The target was an SCP2 domain-containing protein from Hyphomicrobiales.

Target sequence (residues cited without a prefix): MSDKDQLVIPVKAVRDGVNKDPEFAIAARFWNARIRFYSNEADEYFMEIRDGRVVDFQQGSDGYKSSTIYVGGPRETWRDILKPAPARFCNDFFPAAIHRGMRLGGDLSSLYAYYSALQRILAVMRQEINGVKA

Starting antibody Fv (heavy chain H: and light chain L:, each numbered sequentially): VH: QVQLVQSGAEVKKPGSSVKVSCKASGGTFSNLVISWVRQAPGQGLEYLGVIFVKAGFTRYNQKFKGRVTITADKSTSTAYMELSSLRSEDTAVYYCARSDESPEKGRLFDYWGQGTMVTVSS VL: DVVMTQSPLSLPVTLGQPASISCRSSQSRLEGNVKLYVYWFQQRPGQSPRRLIYKNSNRASGVPDRFSGSGSGTDFTLKISRVEAEDVGVYYCMQMTVDPATFGQGTKLEIK

Predicted complex (target, then binder):
């Protein structure tokens, strides 16, 4: 029953989609980040961005490297935020942080400066998980 | 020519509310992250909360949750902080400070308003 | 909340001599396995705070090179290599890695 409940992000498709997204390319220019995406229920994904490109996106820990940014929260909230037509408080990470238990933190100057790029990552995750638009 | 100009000093009675404005110029207001910080006389700095103007989202220091409301008006390039149920302990200078989410620079708390003295006395 | 503890709280310094201010965080392990990023601010008498150092060791634009920041983990330091009269004021460290942002108590630097 934990396998049926797991948060599944298609890491290869998302990495490729983010790197081909023109809005990400603009918003993420100069961005260097190590982002930990995780659930309270132990789902974990690690993304590394180097000079505005995703150079690694994998399920699980990258070992002992520290993250620069984290986005974590209940698995249920992750599922709601990744739906093709999410509810109002689950349309973006910040409303989910205010109302649905999502937590964002780390290097806040980076998070604030590149929040539009993080929004594009979420949009691509949503696309690839739901098979919307090809 | 980045500038944050705050509203003038206020004297308030306990139990009332105060609303401080912070007008931003220089740059694109919708890209700003406006934080509010206060300083009681002779004391240190205390964080109240933040608004992400583009997204319209706010976060509050839990110490002040329920009493602090932060808003922004994009048409006037002005952020607001309202503190309700005032007590004498709320006597302080209230500052707004900006962070710009521009990808070219980290600008966390790079400019501060001049401060607004709020005095709560019976 | 992450508590930032400064020492000393009062720092009399002879003009031209170095000054050092310590800032220590209450937590060594942060959510998301992130590193703590510390900012330093200067508040001259009667003025608003001014950013000196961002992300532990980076000097903000327009800040003289006699100011430097260092540290990692839980221990962070602001140094002034040669104190000048204009450096009088209160210095604050701040973290904004874990919400909410928290400031140290302040260190009052005076010329003596």
């Amino acid at each position: 029953m934990s396998d049926k409940d797991q948060l599944v992000i298609p890491v290869k498709a998302v990495r490729d989609g983010v790197n081909k997204d023109p809005e990400f390319a603009i918003a993420a220019r100069f961005w260097n980040a190590r982002i930990r995406f995780y659930s309270n229920e132990a789902d974990e994904y690690f993304m590394e961005i180097r000079d505005g490109r995703v150079v690694d996106f994998q399920q699980g820990s990258d070992g002992y490297k520290s993250s620069t940014i984290y986005v974590g929260g209940p698995r249920e909230t992750w599922r709601d935020i990744l739906k093709p037509a999410p509810a109002r408080f689950c349309n973006d990470f910040f409303p989910a942080a205010i109302h649905r238990g999502m937590r964002l933190g780390g290097d806040l100057s980076s998070l604030y400066a590149y929040y539009s790029a993080l929004q594009r990552i979420l949009a691509v995750m949503r696309q690839e998980i739901n098979g919307v638009k090809a | 020519q980045v500038q944050l100009v705050q509203s003038g000093a206020e004297v308030k009675k306990p139990g009332s509310s105060v609303k401080v404005s912070c007008k931003a110029s220089g740059g694109t207001f919708s890209n700003l992250v406006i934080s509010w910080v206060r300083q009681a006389p002779g004391q240190g700095l205390e964080y109240l909360g933040v608004i992400f103007v583009k997204a319209g989202f706010t976060r509050y220091n839990q110490k002040f949750k329920g009493r602090v409301t932060i808003t922004a008006d994009k048409s006037t390039s002005t952020a607001y902080m309202e503190l309700s149920s005032l007590r004498s302990e709320d006597t302080a200078v209230y500052y707004c400070a900006r962070s710009d989410e521009s990808p070219e620079k980290g600008r966390l708390f790079d400019y501060w308003g001049q401060g607004t003295m709020v005095t709560v006395s019976s | 909340d992450v508590v930032m503890t400064q020492s000393p709280l009062s720092l009399p310094v002879t003009l031209g001599q170095p000054a050092s201010i310590s800032c220590r965080s209450s937590q060594s392990r942060l959510e998301g396995n992130v590193k703590l990023y510390v900012y330093w601010f200067q508040q001259r008498p009667g003025q608003s705070p001014r950013r000196l150092i961002y992300k532990n060791s980076n000097r903000a634009s327009g800040v003289p090179d006699r100011f430097s920041g260092s540290g990692s983990g839980t221990d962070f330091t602001l140094k002034i290599s040669r104190v000048e009269a204009e450096d009088v004021g209160v210095y604050y460290c701040m973290q904004m890695t874990v919400d909410p942002a928290t400031f140290g108590q302040g260190t009052k630097l005076e010329i003596k």

All structures and binding effects described here were predicted by computation, and none was measured.

## Mutant 1: L:E31V/L:K55R

The double mutation L:E31V/L:K55R reduced predicted binding relative to the starting design, which served as the parent. In CDR-L1, L:E31 had formed a salt bridge with target R103 and hydrogen bonds with Y38 and Y70, none of which a valine side chain can make. In CDR-L2, L:K55 had paired with D107 and hydrogen-bonded to S109. Arginine preserved that charge, but the mutant could not be placed reliably on the target, and neither mutation could be blamed alone.

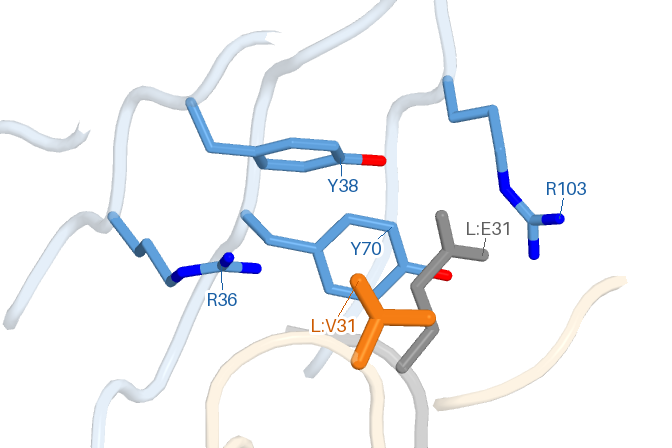
L:E31V beside target R36, Y38, Y70 and R103, with the old side chain in gray, the new one in orange and target residues in blue. These views use one predicted model apiece and draw its polar contacts as dashes; the text counts only contacts that most of the models share.

## Mutant 2: H:P103W

H:P103W was predicted to bind far worse than the parent. This CDR-H3 proline had rested against Y114 and hydrogen-bonded to it through the backbone. No dependable pose emerged for the mutant, although a bulky indole might be hard to accommodate here, and removing proline might also loosen the loop.

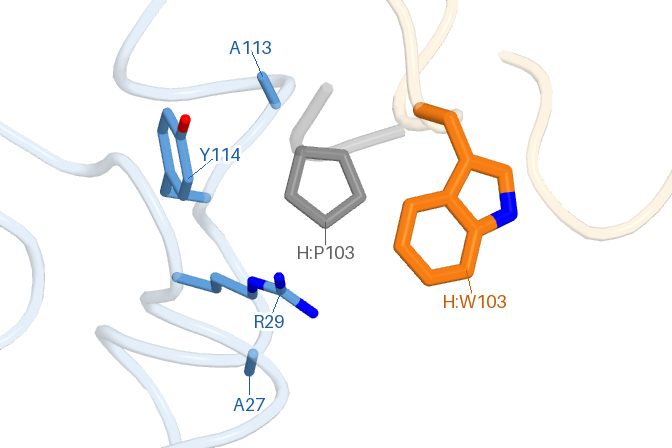
H:P103W overlaid on the parent's pose, with target A27, R29, A113 and Y114.

## Mutant 3: H:P103A/L:M96Q

Predicted affinity decreased sharply with H:P103A/L:M96Q. The first mutation removed the ring that had met Y114, while the second put a polar amide in CDR-L3 where methionine had lain against target L108 and Y112. Both plausibly cost nonpolar packing, but the mutant's binding mode was uncertain and their effects could not be separated.

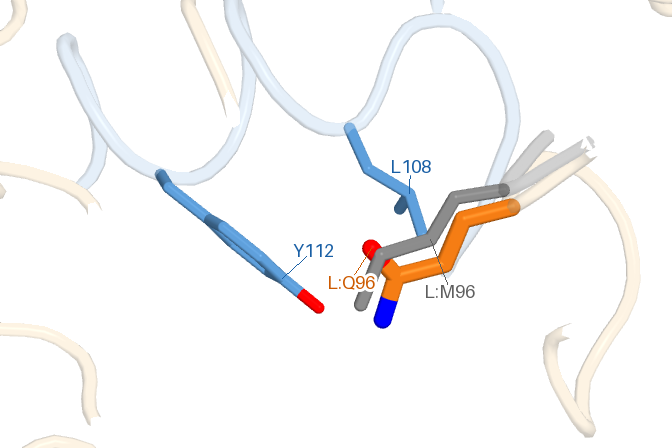
L:M96Q superimposed on the parent's pose, next to target L108 and Y112.

## Mutant 4: H:R59A

H:R59A, in CDR-H2, ranked lower than the parent. The arginine had only grazed target L104, and the alanine mutant gave no trustworthy model of the complex. So marginal a contact did not explain the loss.

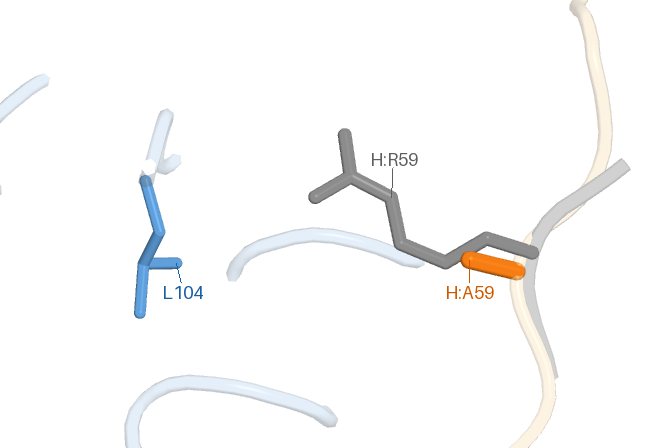
H:R59A shown with target L104.

## Mutant 5: L:T97W

With L:T97W, predicted binding was greatly reduced. The CDR-L3 threonine had sat against target G106, with a hydrogen bond joining their backbones. Such a close approach of main chains probably left little room for tryptophan, although the mutant's placement was too uncertain to confirm a clash.

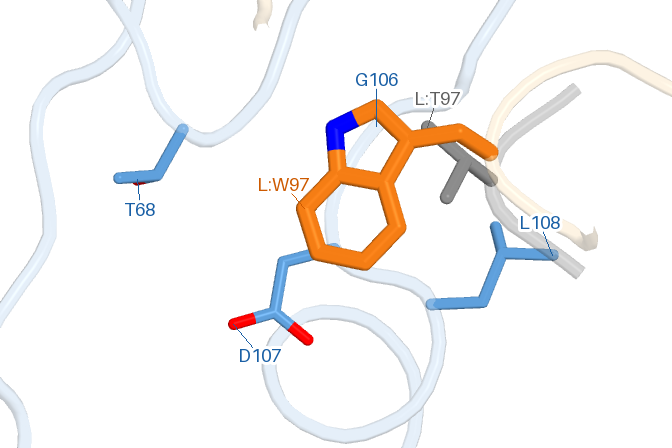
L:T97W among target T68, G106, D107 and L108.

## Mutant 6: H:P103N

H:P103N was predicted to diminish binding. The complex was not modelled with confidence, so the fate of the contacts with Y114 was unknown. Asparagine did less harm than tryptophan, but the decline with both suggested that the site favored proline's compact ring or its constraint on the backbone.

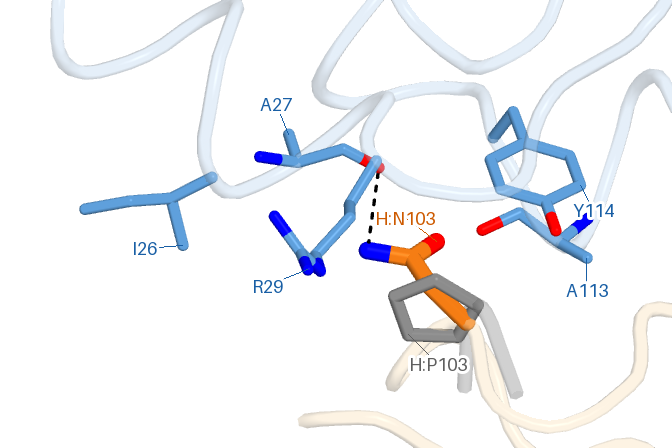
H:P103N with target I26, A27, R29, A113 and Y114.

## Mutant 7: H:E101L/H:G106P

The CDR-H3 pair H:E101L/H:G106P improved predicted binding, and this mutant became the parent. H:E101 had touched A113, whereas leucine lay against Y112. H:G106 had made no persistent contact, whereas proline reached A113. Elsewhere, H:L108 gained packing against target L108, as did L:Y37 against target G106. A more hydrophobic, stiffer loop may have suited this helical surface, but neither mutation was tested alone.

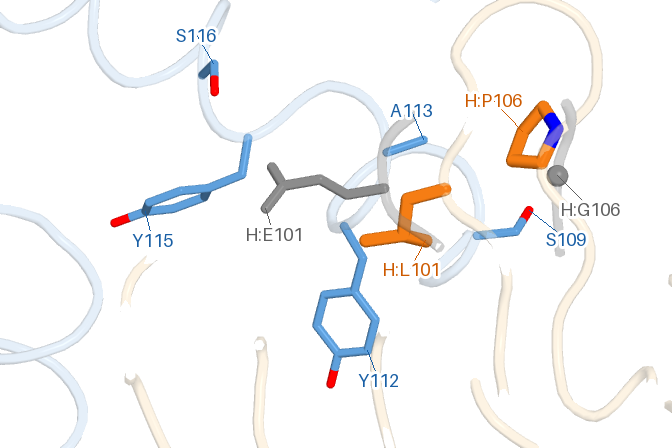
H:E101L/H:G106P alongside target S109, Y112, A113, Y115 and S116.

## Mutant 8: H:R107G

H:R107G increased predicted affinity markedly and was carried forward. The arginine had no stable partner on the target, and glycine only brushed S109. CDR-L1 contacts also changed: L:K35 gained a main-chain hydrogen bond with S67, while L:V34 lost its packing against S67, I69 and G106. Direct contact hardly accounted for so large an effect. Removing a long, charged side chain, or freeing the backbone, may have let CDR-H3 settle against the target.

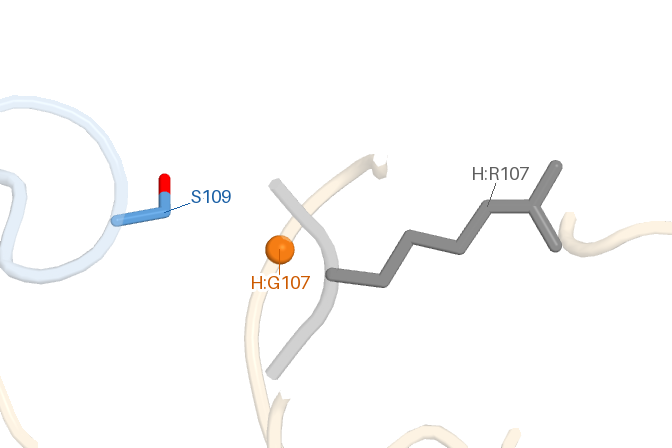
H:R107G near target S109, with the previous binder laid onto the new pose.

## Mutant 9: H:F57D

Against the new parent, H:F57D ranked lower. The CDR-H2 phenylalanine had spanned F94 and I98 on a target helix, whereas aspartate reached only F94. The likely costs were poorer coverage of this hydrophobic patch and a carboxylate placed against a nonpolar surface.

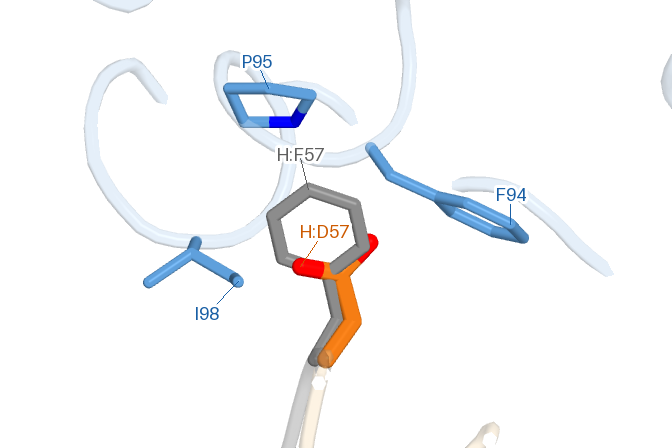
H:F57D facing target F94, P95 and I98.

## Mutant 10: L:T97S

L:T97S was predicted to bind worse. Serine kept the parent's backbone hydrogen bonds to Y70 and G106 and still lay against G106, so the contacts offered no explanation. Taken with the tryptophan result, this suggested that threonine's small, β-branched side chain best filled the space or shaped the loop.

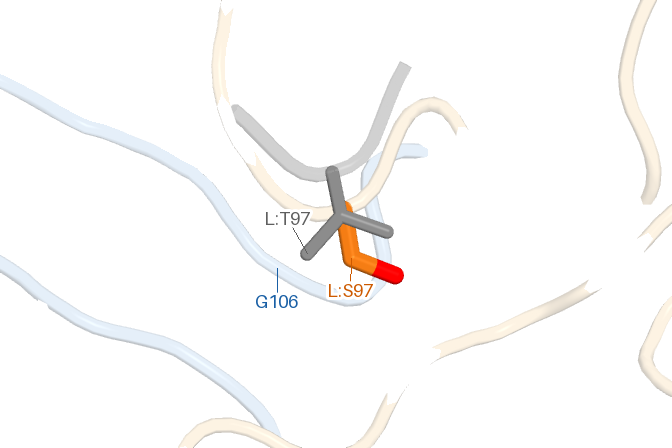
L:T97S next to target G106.

## Mutant 11: L:V34Q

Predicted affinity decreased with L:V34Q in CDR-L1. Like valine, glutamine contacted T68 and Y70, and it added hydrogen bonds to the S67 side chain and the backbones of S67 and T68. However, L:E31 lost its packing against Y70. The new bonds may not have repaid the cost of desolvating and immobilizing a flexible amide.

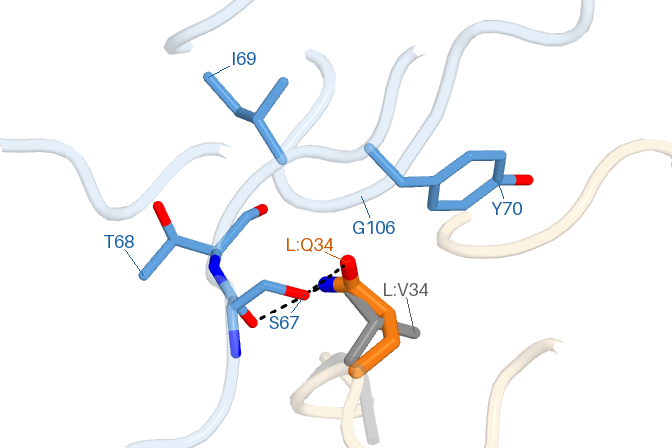
L:V34Q with target S67, T68, I69, Y70 and G106.

## Mutant 12: H:L101F

H:L101F ranked far below the parent. Phenylalanine retained leucine's contact with Y112 and extended to A113. Packing also appeared between H:P103 and Y114, L:V34 and G106, and L:V98 and Y70, while H:L108 lost its contact with S109. These changes did not readily explain so steep a decline, though the larger, rigid ring may have strained the fit of CDR-H3.

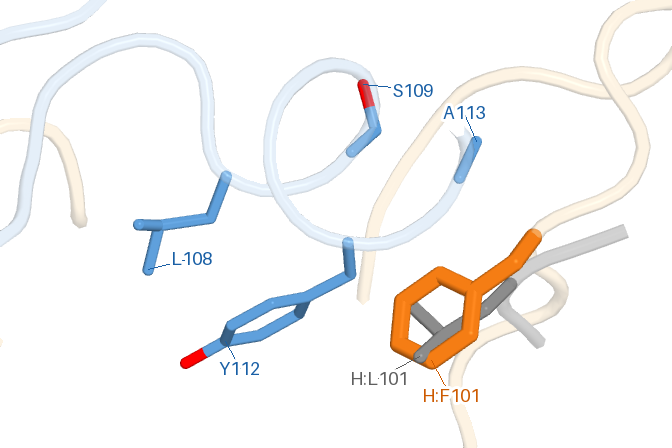
H:L101F beside target L108, S109, Y112 and A113.

## Mutant 13: H:G56D

H:G56D was predicted to boost binding and was incorporated into the parent. Neither glycine nor aspartate at this CDR-H2 position engaged the target consistently. The gains appeared in CDR-H3, where H:L101 now met A113, H:P103 rested against Y114, and the H:P106 backbone hydrogen-bonded to S109. The benefit was presumably indirect, perhaps arising from loop conformation or longer-range electrostatics.

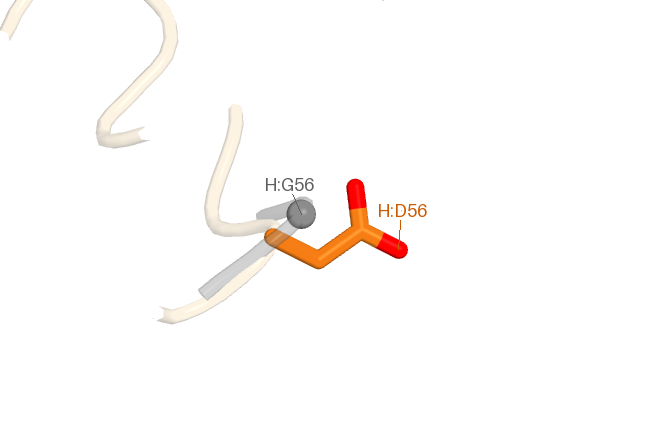
H:G56D, with no target residue close enough to be drawn.

## Mutant 14: H:A55P

The neighboring mutation H:A55P reduced predicted binding. Proline touched F94 as alanine had, the H:K54 backbone gained a hydrogen bond to Y112, and L:V98 met Y70. In exchange, packing was lost between H:F52 and F94, H:F57 and Y112, and H:L101 and A113. Proline's restricted backbone may have reshaped CDR-H2 at the expense of its aromatic contacts.

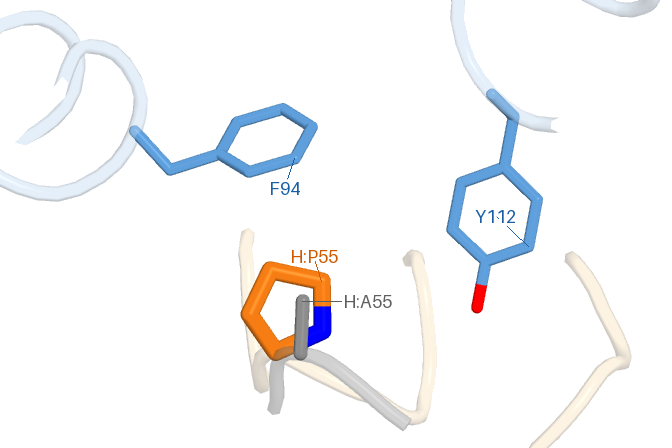
H:A55P near target F94 and Y112.

## Mutant 15: L:E31P/L:V98F

L:E31P/L:V98F was predicted to bind worse than the parent. Proline exchanged glutamate's network with Y38, Y70 and R103 for a backbone hydrogen bond to R36. In CDR-L3, phenylalanine settled against Y70, which valine had only skimmed. H:P103 also lost its packing against Y114, and H:P106 its hydrogen bond to S109. As in mutant 1, loss of the glutamate was a plausible cause, but it was not isolated.

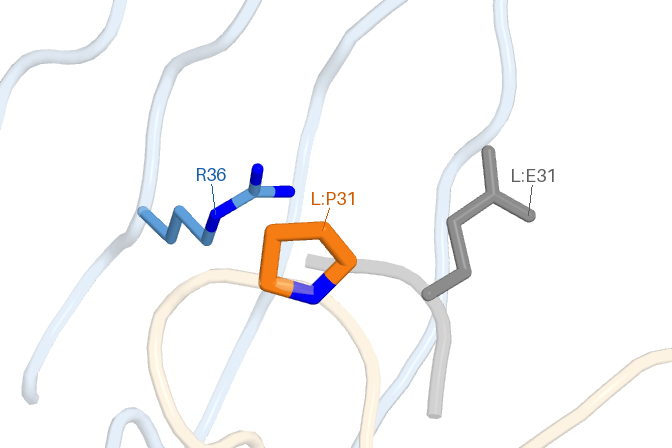
L:E31P and target R36, with the parent laid onto the mutant's pose.

## Mutant 16: H:L108N

H:L108N caused a large decrease in predicted affinity. The CDR-H3 leucine had nestled against target L108 and S109, whereas asparagine offered only a hydrogen bond to S109. The H:P106 backbone lost its own bond to that serine, although L:V34 gained contact with S67 and G106. Because the two side chains are similar in size, the loss of hydrophobic character was the likely cause.

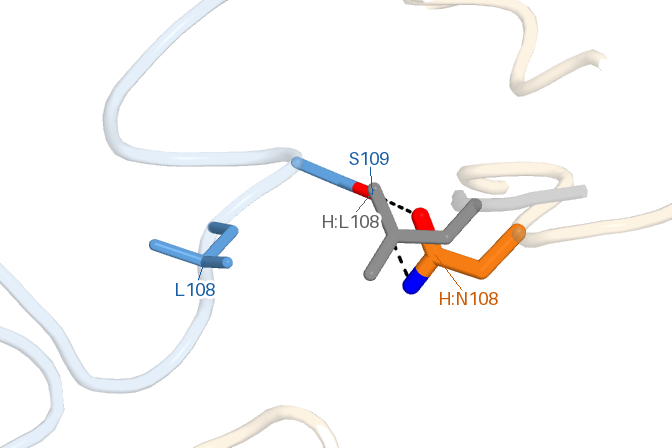
H:L108N opposite target L108 and S109.

## The final design and the target's preferences

The best design was mutant 13, which carried H:G56D/H:E101L/H:G106P/H:R107G. It was predicted to bind far better than the starting Fv, and its interface was modelled with confidence.

Final sequence: VH: QVQLVQSGAEVKKPGSSVKVSCKASGGTFSNLVISWVRQAPGQGLEYLGVIFVKADFTRYNQKFKGRVTITADKSTSTAYMELSSLRSEDTAVYYCARSDLSPEKPGLFDYWGQGTMVTVSS VL: DVVMTQSPLSLPVTLGQPASISCRSSQSRLEGNVKLYVYWFQQRPGQSPRRLIYKNSNRASGVPDRFSGSGSGTDFTLKISRVEAEDVGVYYCMQMTVDPATFGQGTKLEIK

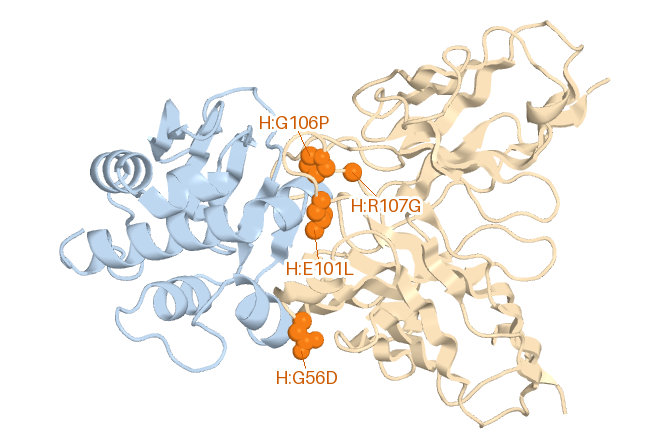
The whole final complex, with the target in pale blue, the binder in pale orange and side chains that differ from the start as orange spheres.

Along the target's helical surface from L108 to Y114, the predictions favored a CDR-H3 with nonpolar side chains of moderate size: leucine at H:101 and H:108, and proline at H:103 and H:106, with glycine in place of arginine at H:107. The benefit of introducing H:L101 and H:P106 was seen only as a pair. H:V33 and L:M96 added packing against Y112 and L108, respectively. The hydrophobic patch of F94, I98 and Y112 was covered by the aromatic H:F52 and H:F57 and the small H:A55, while aspartate was preferred to glycine at H:56 despite lacking a steady contact.

The light chain supplied much of the polar recognition. The favored arrangement kept acidic L:E31 opposite R103, Y38 and Y70, and basic L:K55 opposite D107, although both were altered only in double mutants. It also retained backbone hydrogen bonds from CDR-L1 to S67 and from L:T97 to G106, with small β-branched residues at L:34 and L:97.

The predictions disfavored bulky aromatics at H:101, H:103 and L:97, polar replacements at H:57, H:103, H:108 and L:34, proline at H:55, and trimming H:R59 or L:T97. Additional contacts did not by themselves improve predicted binding, and the higher-ranking designs generally matched nonpolar surfaces with side chains of suitable size while preserving the existing charge pairs.